User: The target is a DUF2059 domain-containing protein from Kaistella. Its site mixes greasy helical surfaces with charged side chains and exposed backbone, so a minibinder has to cover the hydrophobic parts without stranding polar groups away from water.

Target sequence: MSDEKVFRDCELFIFEFLCSTKSAVGNISKLASSLKDFKVNTSPVPEDQLTHKIRKLREIKGGFNFNEAILFKIGEDLSKGDLTQLDGEKLDHYFKLGQGKADLDNAVIWIYRDLFSSSEIRKLTKFYRSSAGQKLSENFPIIMLESLRSAEEIMKNLKKSE

Starting binder: GVTMELENLDSPEYEEIRSLARFLAFVMEKRVERFPRVSYEAKITRYIEDGETKFKLVFVDRSKTRRVVELFLDSKEELILVLILIILSLIIP

Computed backbone of the complex, before any changes:
């Protein structure tokens, strides 16, 4: 088998595996079905110790705030002409400073409260504050990319040995 | 710091790639704000090889142990998937 054909087969196989809509679509559809039972809760969260711990955890993780993703999307839609300037300013204010920000913050905190106990939040906070937790957070993109590159090389070498 | 460079991706059919690249750059900027010791460079190049359109993605993490990853991708769909994966990896550490 030529090196060119083996190389092409490896890259196509990894992409087809990762982008295989049969398995990925099945899993996404199953997830979507599970999410049909999820009811969004935007009511004000209790301002108790658990909520404060959850907010601290989210800050320590260095986690991306989904409000920021929404604000970015609004800006993109404005520049493409998909929103009028007036509508864009209204949406930007709503999610930056208004009820949309509060609603999303509440909704996310309720999700954490449903999934984790106070003890578990404390353990997660301790991990993410640790040097190992910080290192994992800082290097997660490289772990994903180098793993992908490694898988491509392993598949290439396997096809060569056939 | 954050650098995002695109080569040969200006035509309308690559607008989704340009949009994802802008979002990736935005996410990388937010990450550098929270982790000042990291910096990122990304370059996406479209090129022709044997009459077929191909893509090269170079991602550089300039943390303590500077890492460079190069990926060669055979289609627009593969590149879109990889960009989504990088974005998610920055959001969900």
């Amino acid at each position: 088998m030529s090196d060119e054909k083996v190389f092409r087969d490896c890259e196509l196989f990894i992409f087809e595996f990762l982008c295989s809509t049969k398995s990925a679509v099945g899993n996404i559809s199953k997830l979507a079905s599970s999410l049909k039972d999820f009811k969004v809760n935007t009511s004000p969260v209790p301002e108790d110790q658990l909520t404060h711990k959850i907010r601290k955890l989210r800050e320590i993780k260095g986690g991306f705030n989904f409000n920021e993703a929404i604000l970015f999307k609004i800006g993109e839609d404005l520049s493409k002409g998909d929103l009028t300037q007036l509508d864009g300013e209204k949406l930007d204010h709503y999610f930056k400073l208004g009820q949309g920000k509060a609603d999303l913050d509440n909704a996310v905190i309720w999700i954490y409260r449903d999934l984790f106990s106070s003890s578990e939040i404390r353990k997660l906070t301790k991990f993410y504050r640790s040097s190992a937790g910080q290192k994992l957070s800082e290097n997660f993109p490289i772990i994903m990319l180098e793993s992908l590159r490694s898988a491509e090389e392993i598949m290439k070498n396997l096809k060569k040995s056939e | 710091g954050v650098t995002m460079e695109l080569e040969n991706l200006d035509s309308p059919e690559y607008e989704e790639i340009r949009s994802l690249a802008r979002f990736l750059a935005f996410v990388m900027e937010k990450r550098v704000e929270r982790f000042p010791r990291v910096s990122y460079e990304a370059k996406i190049t479209r090129y022709i090889e044997d009459g077929e359109t191909k893509f090269k993605l170079v991602f550089v993490d300039r943390s303590k142990t500077r890492r460079v990853v190069e990926l060669f991708l055979d289609s627009k769909e593969e590149l879109i998937l990889v960009l989504i994966l990088i974005i998610l990896s920055l959001i969900i550490p």

How do substitutions in this binder compare?

Advisor: Every structure and binding outcome here comes from computational prediction, and none is measured. Each step modifies the running best and is compared with it. I label the target's residues as such; all others are the binder's.

User: What does V to M at position 69 do?

Advisor: V69, on strand 4, rests against target L145. Predicted affinity falls with methionine, and the starting design stays. The variant has no reliably modelled placement, so contacts cannot explain the result.

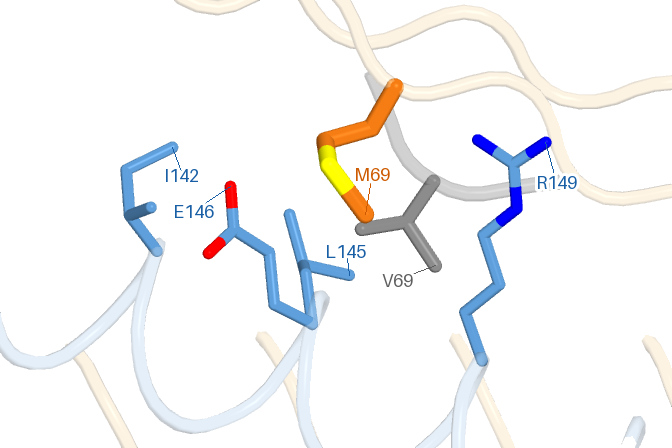
V to M at position 69 near target L145 and E146, with the old side chain gray, the new one orange and target residues blue. Here and below, any dashes link polar atoms that lie close in one sampled model; the text goes by what most predictions agree on, which may be fewer bonds.

User: And R to H at position 31?

Advisor: R31, on helix 1, hydrogen-bonds to the backbone of target S137. Histidine outperforms it in silico and is carried forward. H31 bonds to the backbone of target E138 and lies against target E138 and P141, while F35 leaves target G62. The compact ring probably suits this spot by combining a hydrogen bond with close packing.

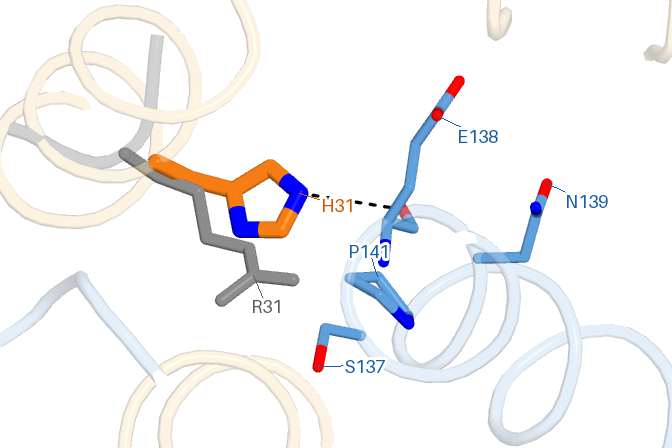
R to H at position 31, beside target S137, E138 and P141.

User: What about R to E at position 22?

Advisor: R22, on helix 1, forms a salt bridge with target E76, though it also sits near the positive target K80. The modelled interaction gets weaker, so arginine stays. E22 puts a negative charge beside target E76, likely turning attraction into repulsion, and K30 loses its salt bridge to target E68.

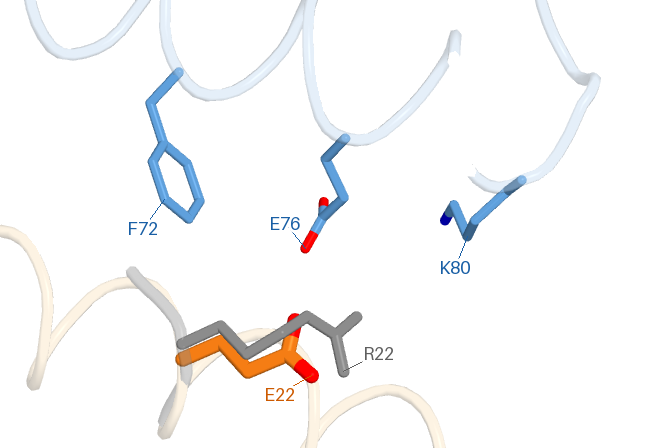
R to E at position 22, with target F72, E76 and K80.

User: Suppose F to M at position 26 comes with R to W at position 67?

Advisor: F26, on helix 1, touches target F64, E68 and F72. R67, on strand 4, touches target I142 and pairs with target E146. The variant scores below the running best and is dropped. M26 misses target E68, and W67 holds no lasting contact. Either the reduced packing or the lost salt bridge could be responsible.

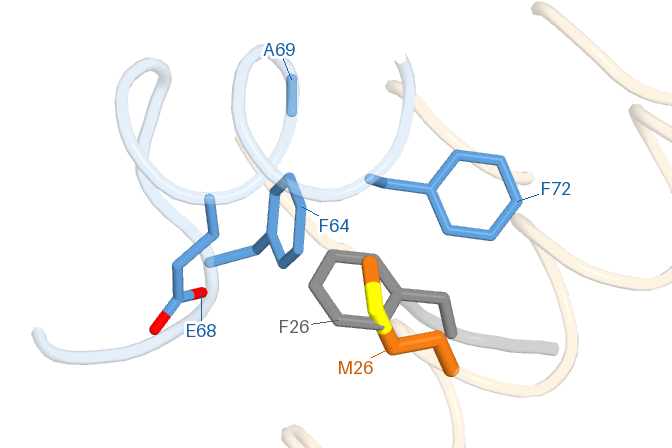
F to M at position 26, among target F64, E68 and F72.

User: How about F to M at position 23 with I to K at position 84?

Advisor: F23, on helix 1, nestles against target F64, A69 and F72; I84, on helix 2, has no consistent partner. Predicted affinity is about unchanged, and neither substitution is kept. M23 retains target A69 and F72, while K84 finds no stable contact. Flexible, hydrophobic methionine may be a passable substitute for the ring.

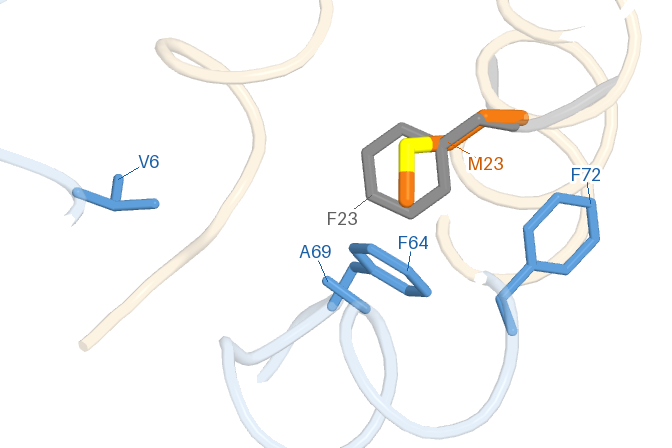
F to M at position 23, facing target F64, A69 and F72.

User: What happens with L to M at position 81?

Advisor: L81, on helix 2, makes no persistent target contact. The variant scores about level with the running best, which stands. M81 reaches target F15, but that extra contact apparently adds little.

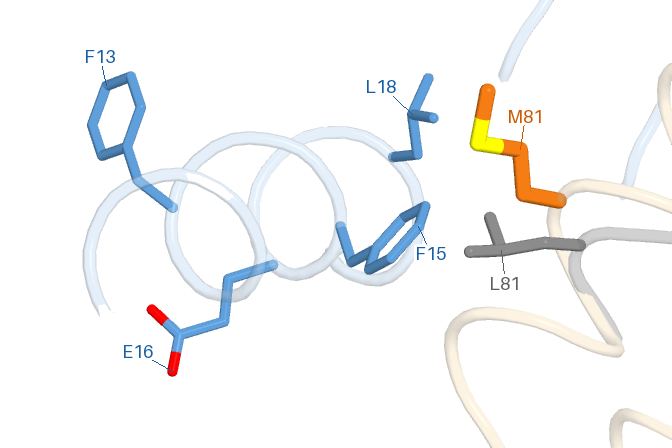
L to M at position 81, near target F13, F15 and L18.

User: And F to N at position 35 with K to R at position 64?

Advisor: Both lie in loops: F35 leans on target S137 and E138, and K64 has no regular partner. The pair underperforms in silico and is set aside. N35 only grazes target Q134, R64 stays unengaged, and H31 loses its hold on target E138. Removing the ring is the likelier cause, though this step alone cannot show it.

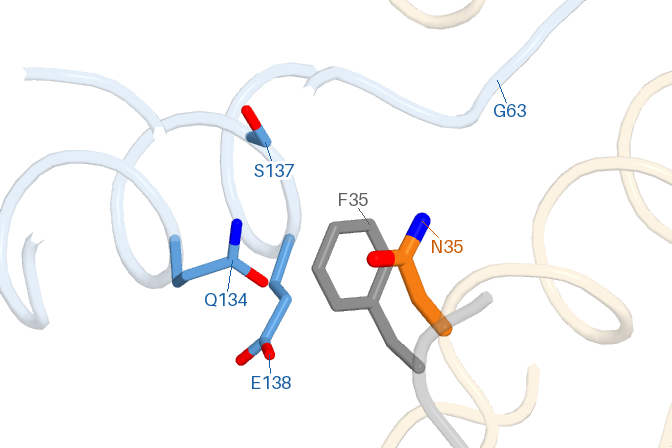
F to N at position 35, with target Q134, S137 and E138.

User: What does I to A at position 84 do?

Advisor: I84 has no settled target contact in the running best. The modelled interaction is about as strong with alanine, and isoleucine stays. A84 also lacks a partner, but the binder shifts, with L81 meeting target C19 and S89 leaving target M144. This position seems tolerant.

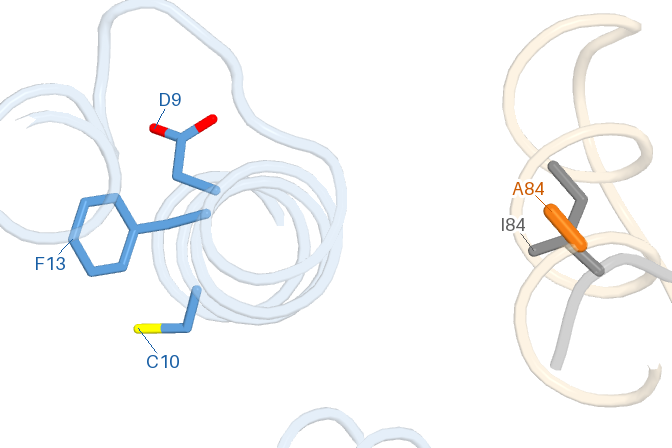
I to A at position 84, with target D9, C10 and F13.

User: And D to Q at position 61?

Advisor: D61, on strand 3, sits against target I142. Predicted affinity holds steady, so the substitution is not adopted. Q61 keeps that contact and hydrogen-bonds to target N139. The new bond may merely replace one with water.

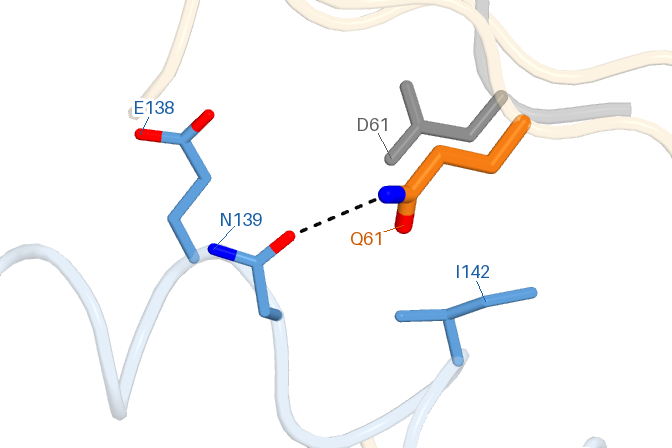
D to Q at position 61, beside target N139 and I142.

User: What about F to N at position 35 alone?

Advisor: F35 covers target S137 and E138, as before. Asparagine is predicted to destabilize the complex, so phenylalanine stays. Again N35 just brushes target Q134, and H31 lets go of target E138. This substitution is thus costly by itself, despite new contacts elsewhere, perhaps because the ring both covers the target and positions H31.

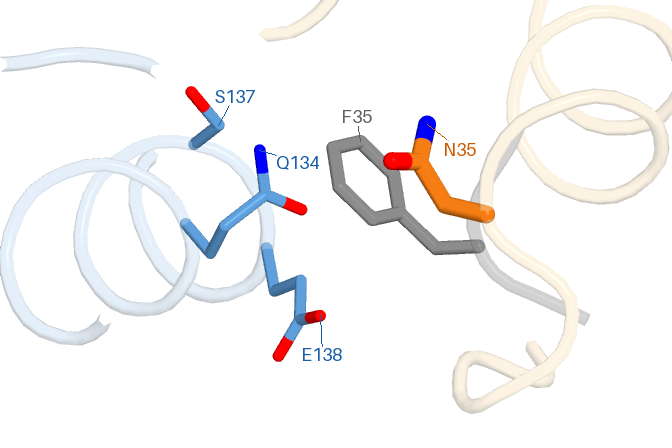
F to N at position 35, near target Q134, S137 and E138.

User: How does P to A at position 93 fare?

Advisor: P93, the binder's C-terminal residue, touches target F140 and bonds through its backbone to target K61. Predicted affinity rises, and alanine joins the running best. A93 contacts target S137 and makes a backbone hydrogen bond to it. R34 also gains a bond to that serine, although F59 and D61 loosen from target I142. Removing proline's ring frees the backbone and supplies an amide hydrogen, which may help the terminus settle.

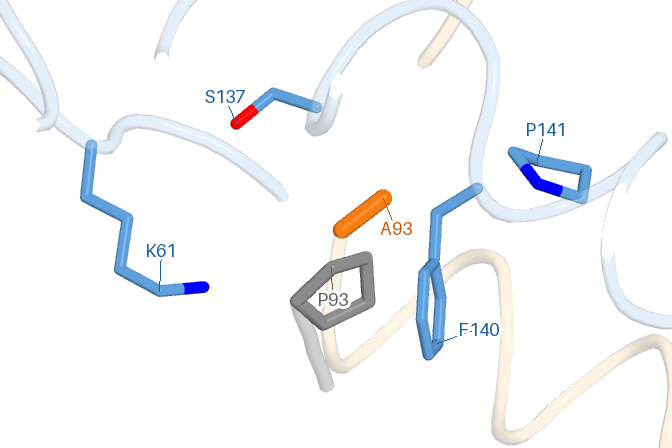
P to A at position 93, among target K61, S137 and F140.

User: And F to I at position 23?

Advisor: F23 spans target F64, A69 and F72. Isoleucine scores below it and is not kept. I23 meets target F72 and E76, while both F26 and V27 lose target F64. Since methionine appears tolerated here, the trouble is probably shape: a short side chain branched near the backbone may unsettle the surrounding cluster.

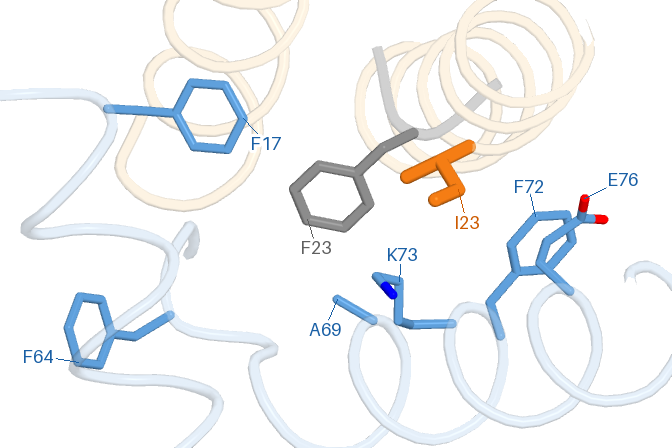
F to I at position 23, with target F64, A69, F72 and E76.

User: What about D to R at position 61 with I to L at position 92?

Advisor: D61 now only skims target I142. I92, ending helix 2, touches target F140 and makes a backbone bond to target K61. The pair is predicted to stabilize the complex, and both carry forward. R61 lies against target I142 and bonds to target N139, while L92 makes only glancing contact with target K61 and F140. Glutamine at 61 makes the same contacts as arginine without a predicted gain, so these do not explain the result, and neither substitution can take sole credit.

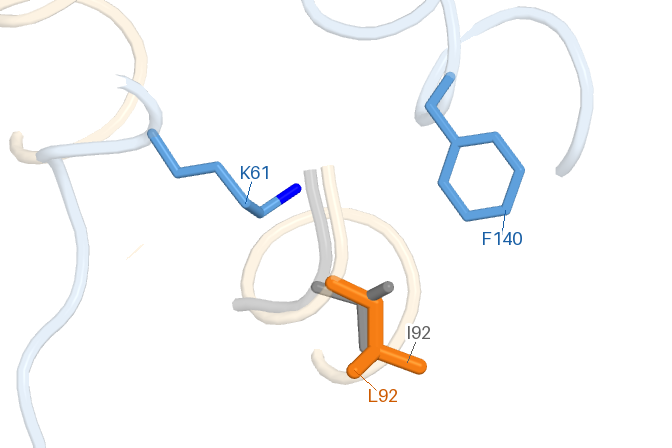
I to L at position 92, beside target K61 and F140.

User: Suppose R to Y at position 34 comes with V to I at position 69?

Advisor: R34, on helix 1, hydrogen-bonds to target S137 and the backbone of target K61, and touches target G63. V69 meets target L145. The modelled interaction gets much weaker, and both are discarded. Y34 rests on target G62 without either bond. I69 touches target L145 and E146, while L71 loses target L148. Lost hydrogen bonds, crowding along the strand, or both may be to blame.

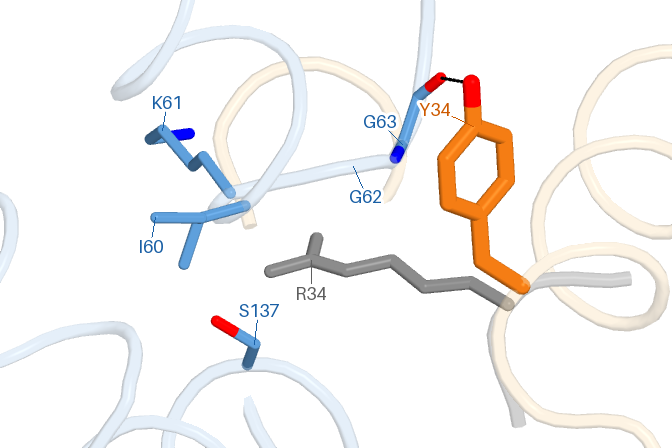
R to Y at position 34, near target K61, G62, G63 and S137.

User: And E to D at position 16 with F to K at position 35?

Advisor: E16, on helix 1, contacts target S20 and T21, and F35 covers target S137 and E138. Predicted affinity falls sharply, so the running best stands. The shorter D16 loses its contacts. K35 bonds to target S137 and the backbone of target K61, but H31 comes away from target S137, E138 and P141. That echoes the disruption with asparagine at 35, though position 16 may contribute.

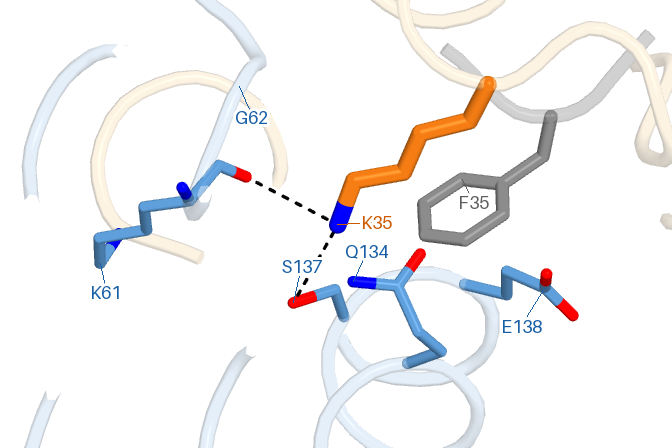
F to K at position 35, with target K61, S137 and E138.

User: How about F to V at position 59 with F to L at position 72?

Advisor: F59, on strand 3, touches target L145; F72, on strand 4, bonds through its backbone to target E152. This variant outperforms the running best in silico and replaces it. V59 and L72 keep those same contacts, while H31 switches its bond from the backbone of target S137 to that of target E138. Smaller hydrophobic side chains might let the sheet sit more comfortably, but the contacts offer no clear explanation or way to divide the credit.

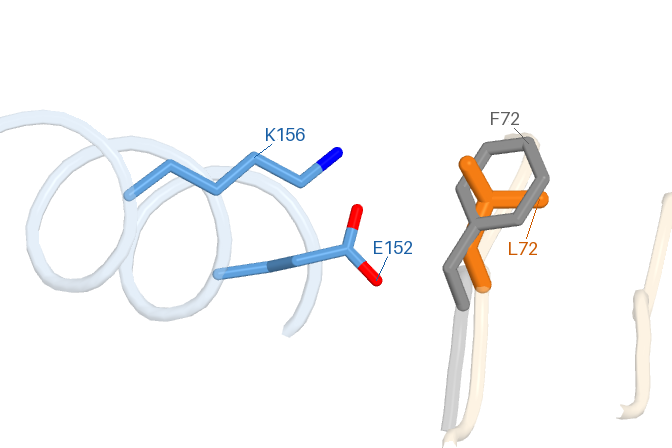
F to L at position 72, beside target E152 and K156.

User: What happens with F to N at position 26 and L to Q at position 72?

Advisor: F26 lies across target F64, E68 and F72, and L72 has its backbone bond to target E152. The pair scores far below the running best and is dropped. N26 retains only target F72, whereas Q72 preserves the bond. Lost aromatic packing is a plausible cause, although a polar residue at 72 could also matter.

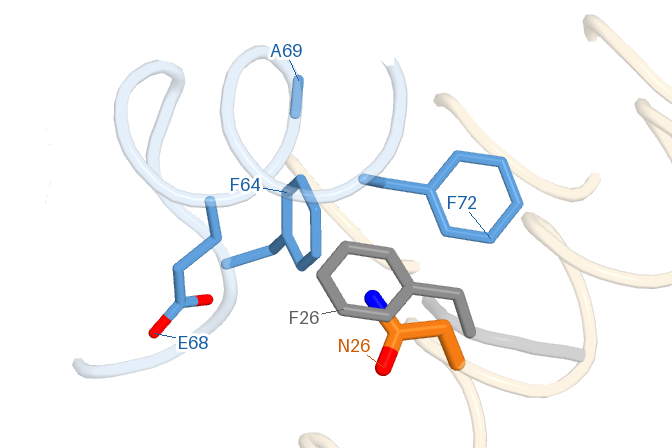
F to N at position 26, facing target F64, E68 and F72.

User: And R to Q at position 34 with L to Y at position 92?

Advisor: R34 touches target K61 and G62, bonding to the former's backbone and to target S137. L92 makes a backbone bond to target K61. The variant underperforms in silico, and neither substitution is kept. Q34 bonds to the backbones of target I60, K61 and G63, but both it and A93 lack the bond to target S137. Y92 trades its bond for contact with target F66. Linking the target's loop to its nearby helix may matter more than extra bonds to the loop, though the substitutions are not separated.

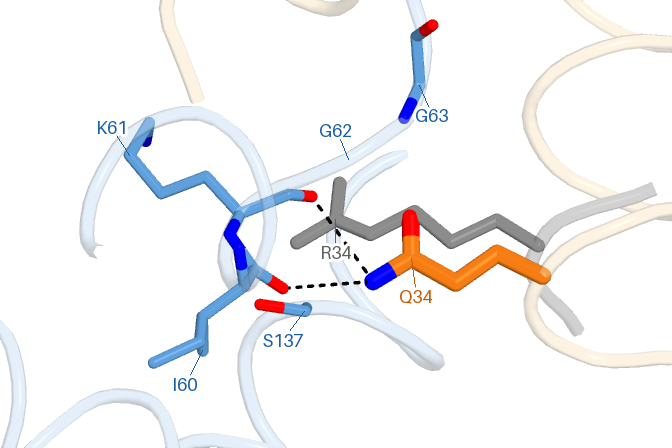
R to Q at position 34, among target I60, K61, G63 and S137.

User: Which design comes out best overall?

Advisor: It carries R to H at position 31, F to V at 59, D to R at 61, F to L at 72, I to L at 92 and P to A at 93. It scores far above the start, with a confidently predicted interface.

Final binder: GVTMELENLDSPEYEEIRSLARFLAFVMEKHVERFPRVSYEAKITRYIEDGETKFKLVVVRRSKTRRVVELLLDSKEELILVLILIILSLILA

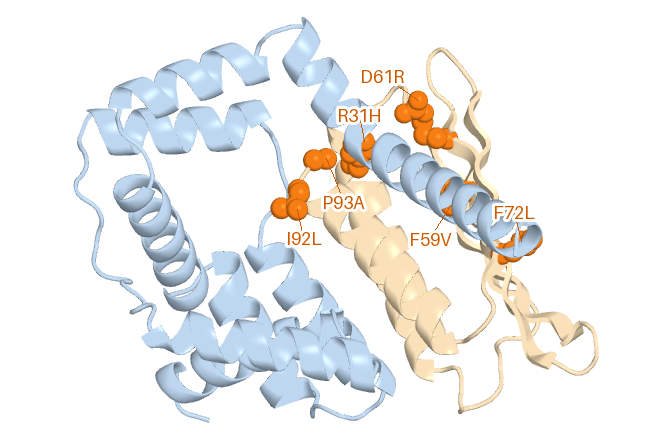
The whole final complex, with the target pale blue, the binder pale orange and side chains that differ from the start as orange spheres.

User: What does this target want from a binder?

Advisor: The predictions favor hydrophobic cover on two patches. F23 and F26 meet target F64 and F72, with methionine apparently acceptable at 23. V59, V69, L71 and I86 cover the area around target L145 and L148.

Around these, they favor positive side chains at 22 and 67, opposite target E76 and E146. Near target S137 and E138, they prefer histidine at 31, a long hydrogen-bond donor at 34, an aromatic ring at 35 and alanine over proline at 93. The preferences at 26, 34, 59 and 67, like those for R61, L72 and L92, rest on paired substitutions and are less certain.

Positions 81 and 84 appear permissive. The predictions argue against a negative charge at 22, isoleucine at 23, polar replacements for the rings at 26 and 35, and side chains larger than valine at 69.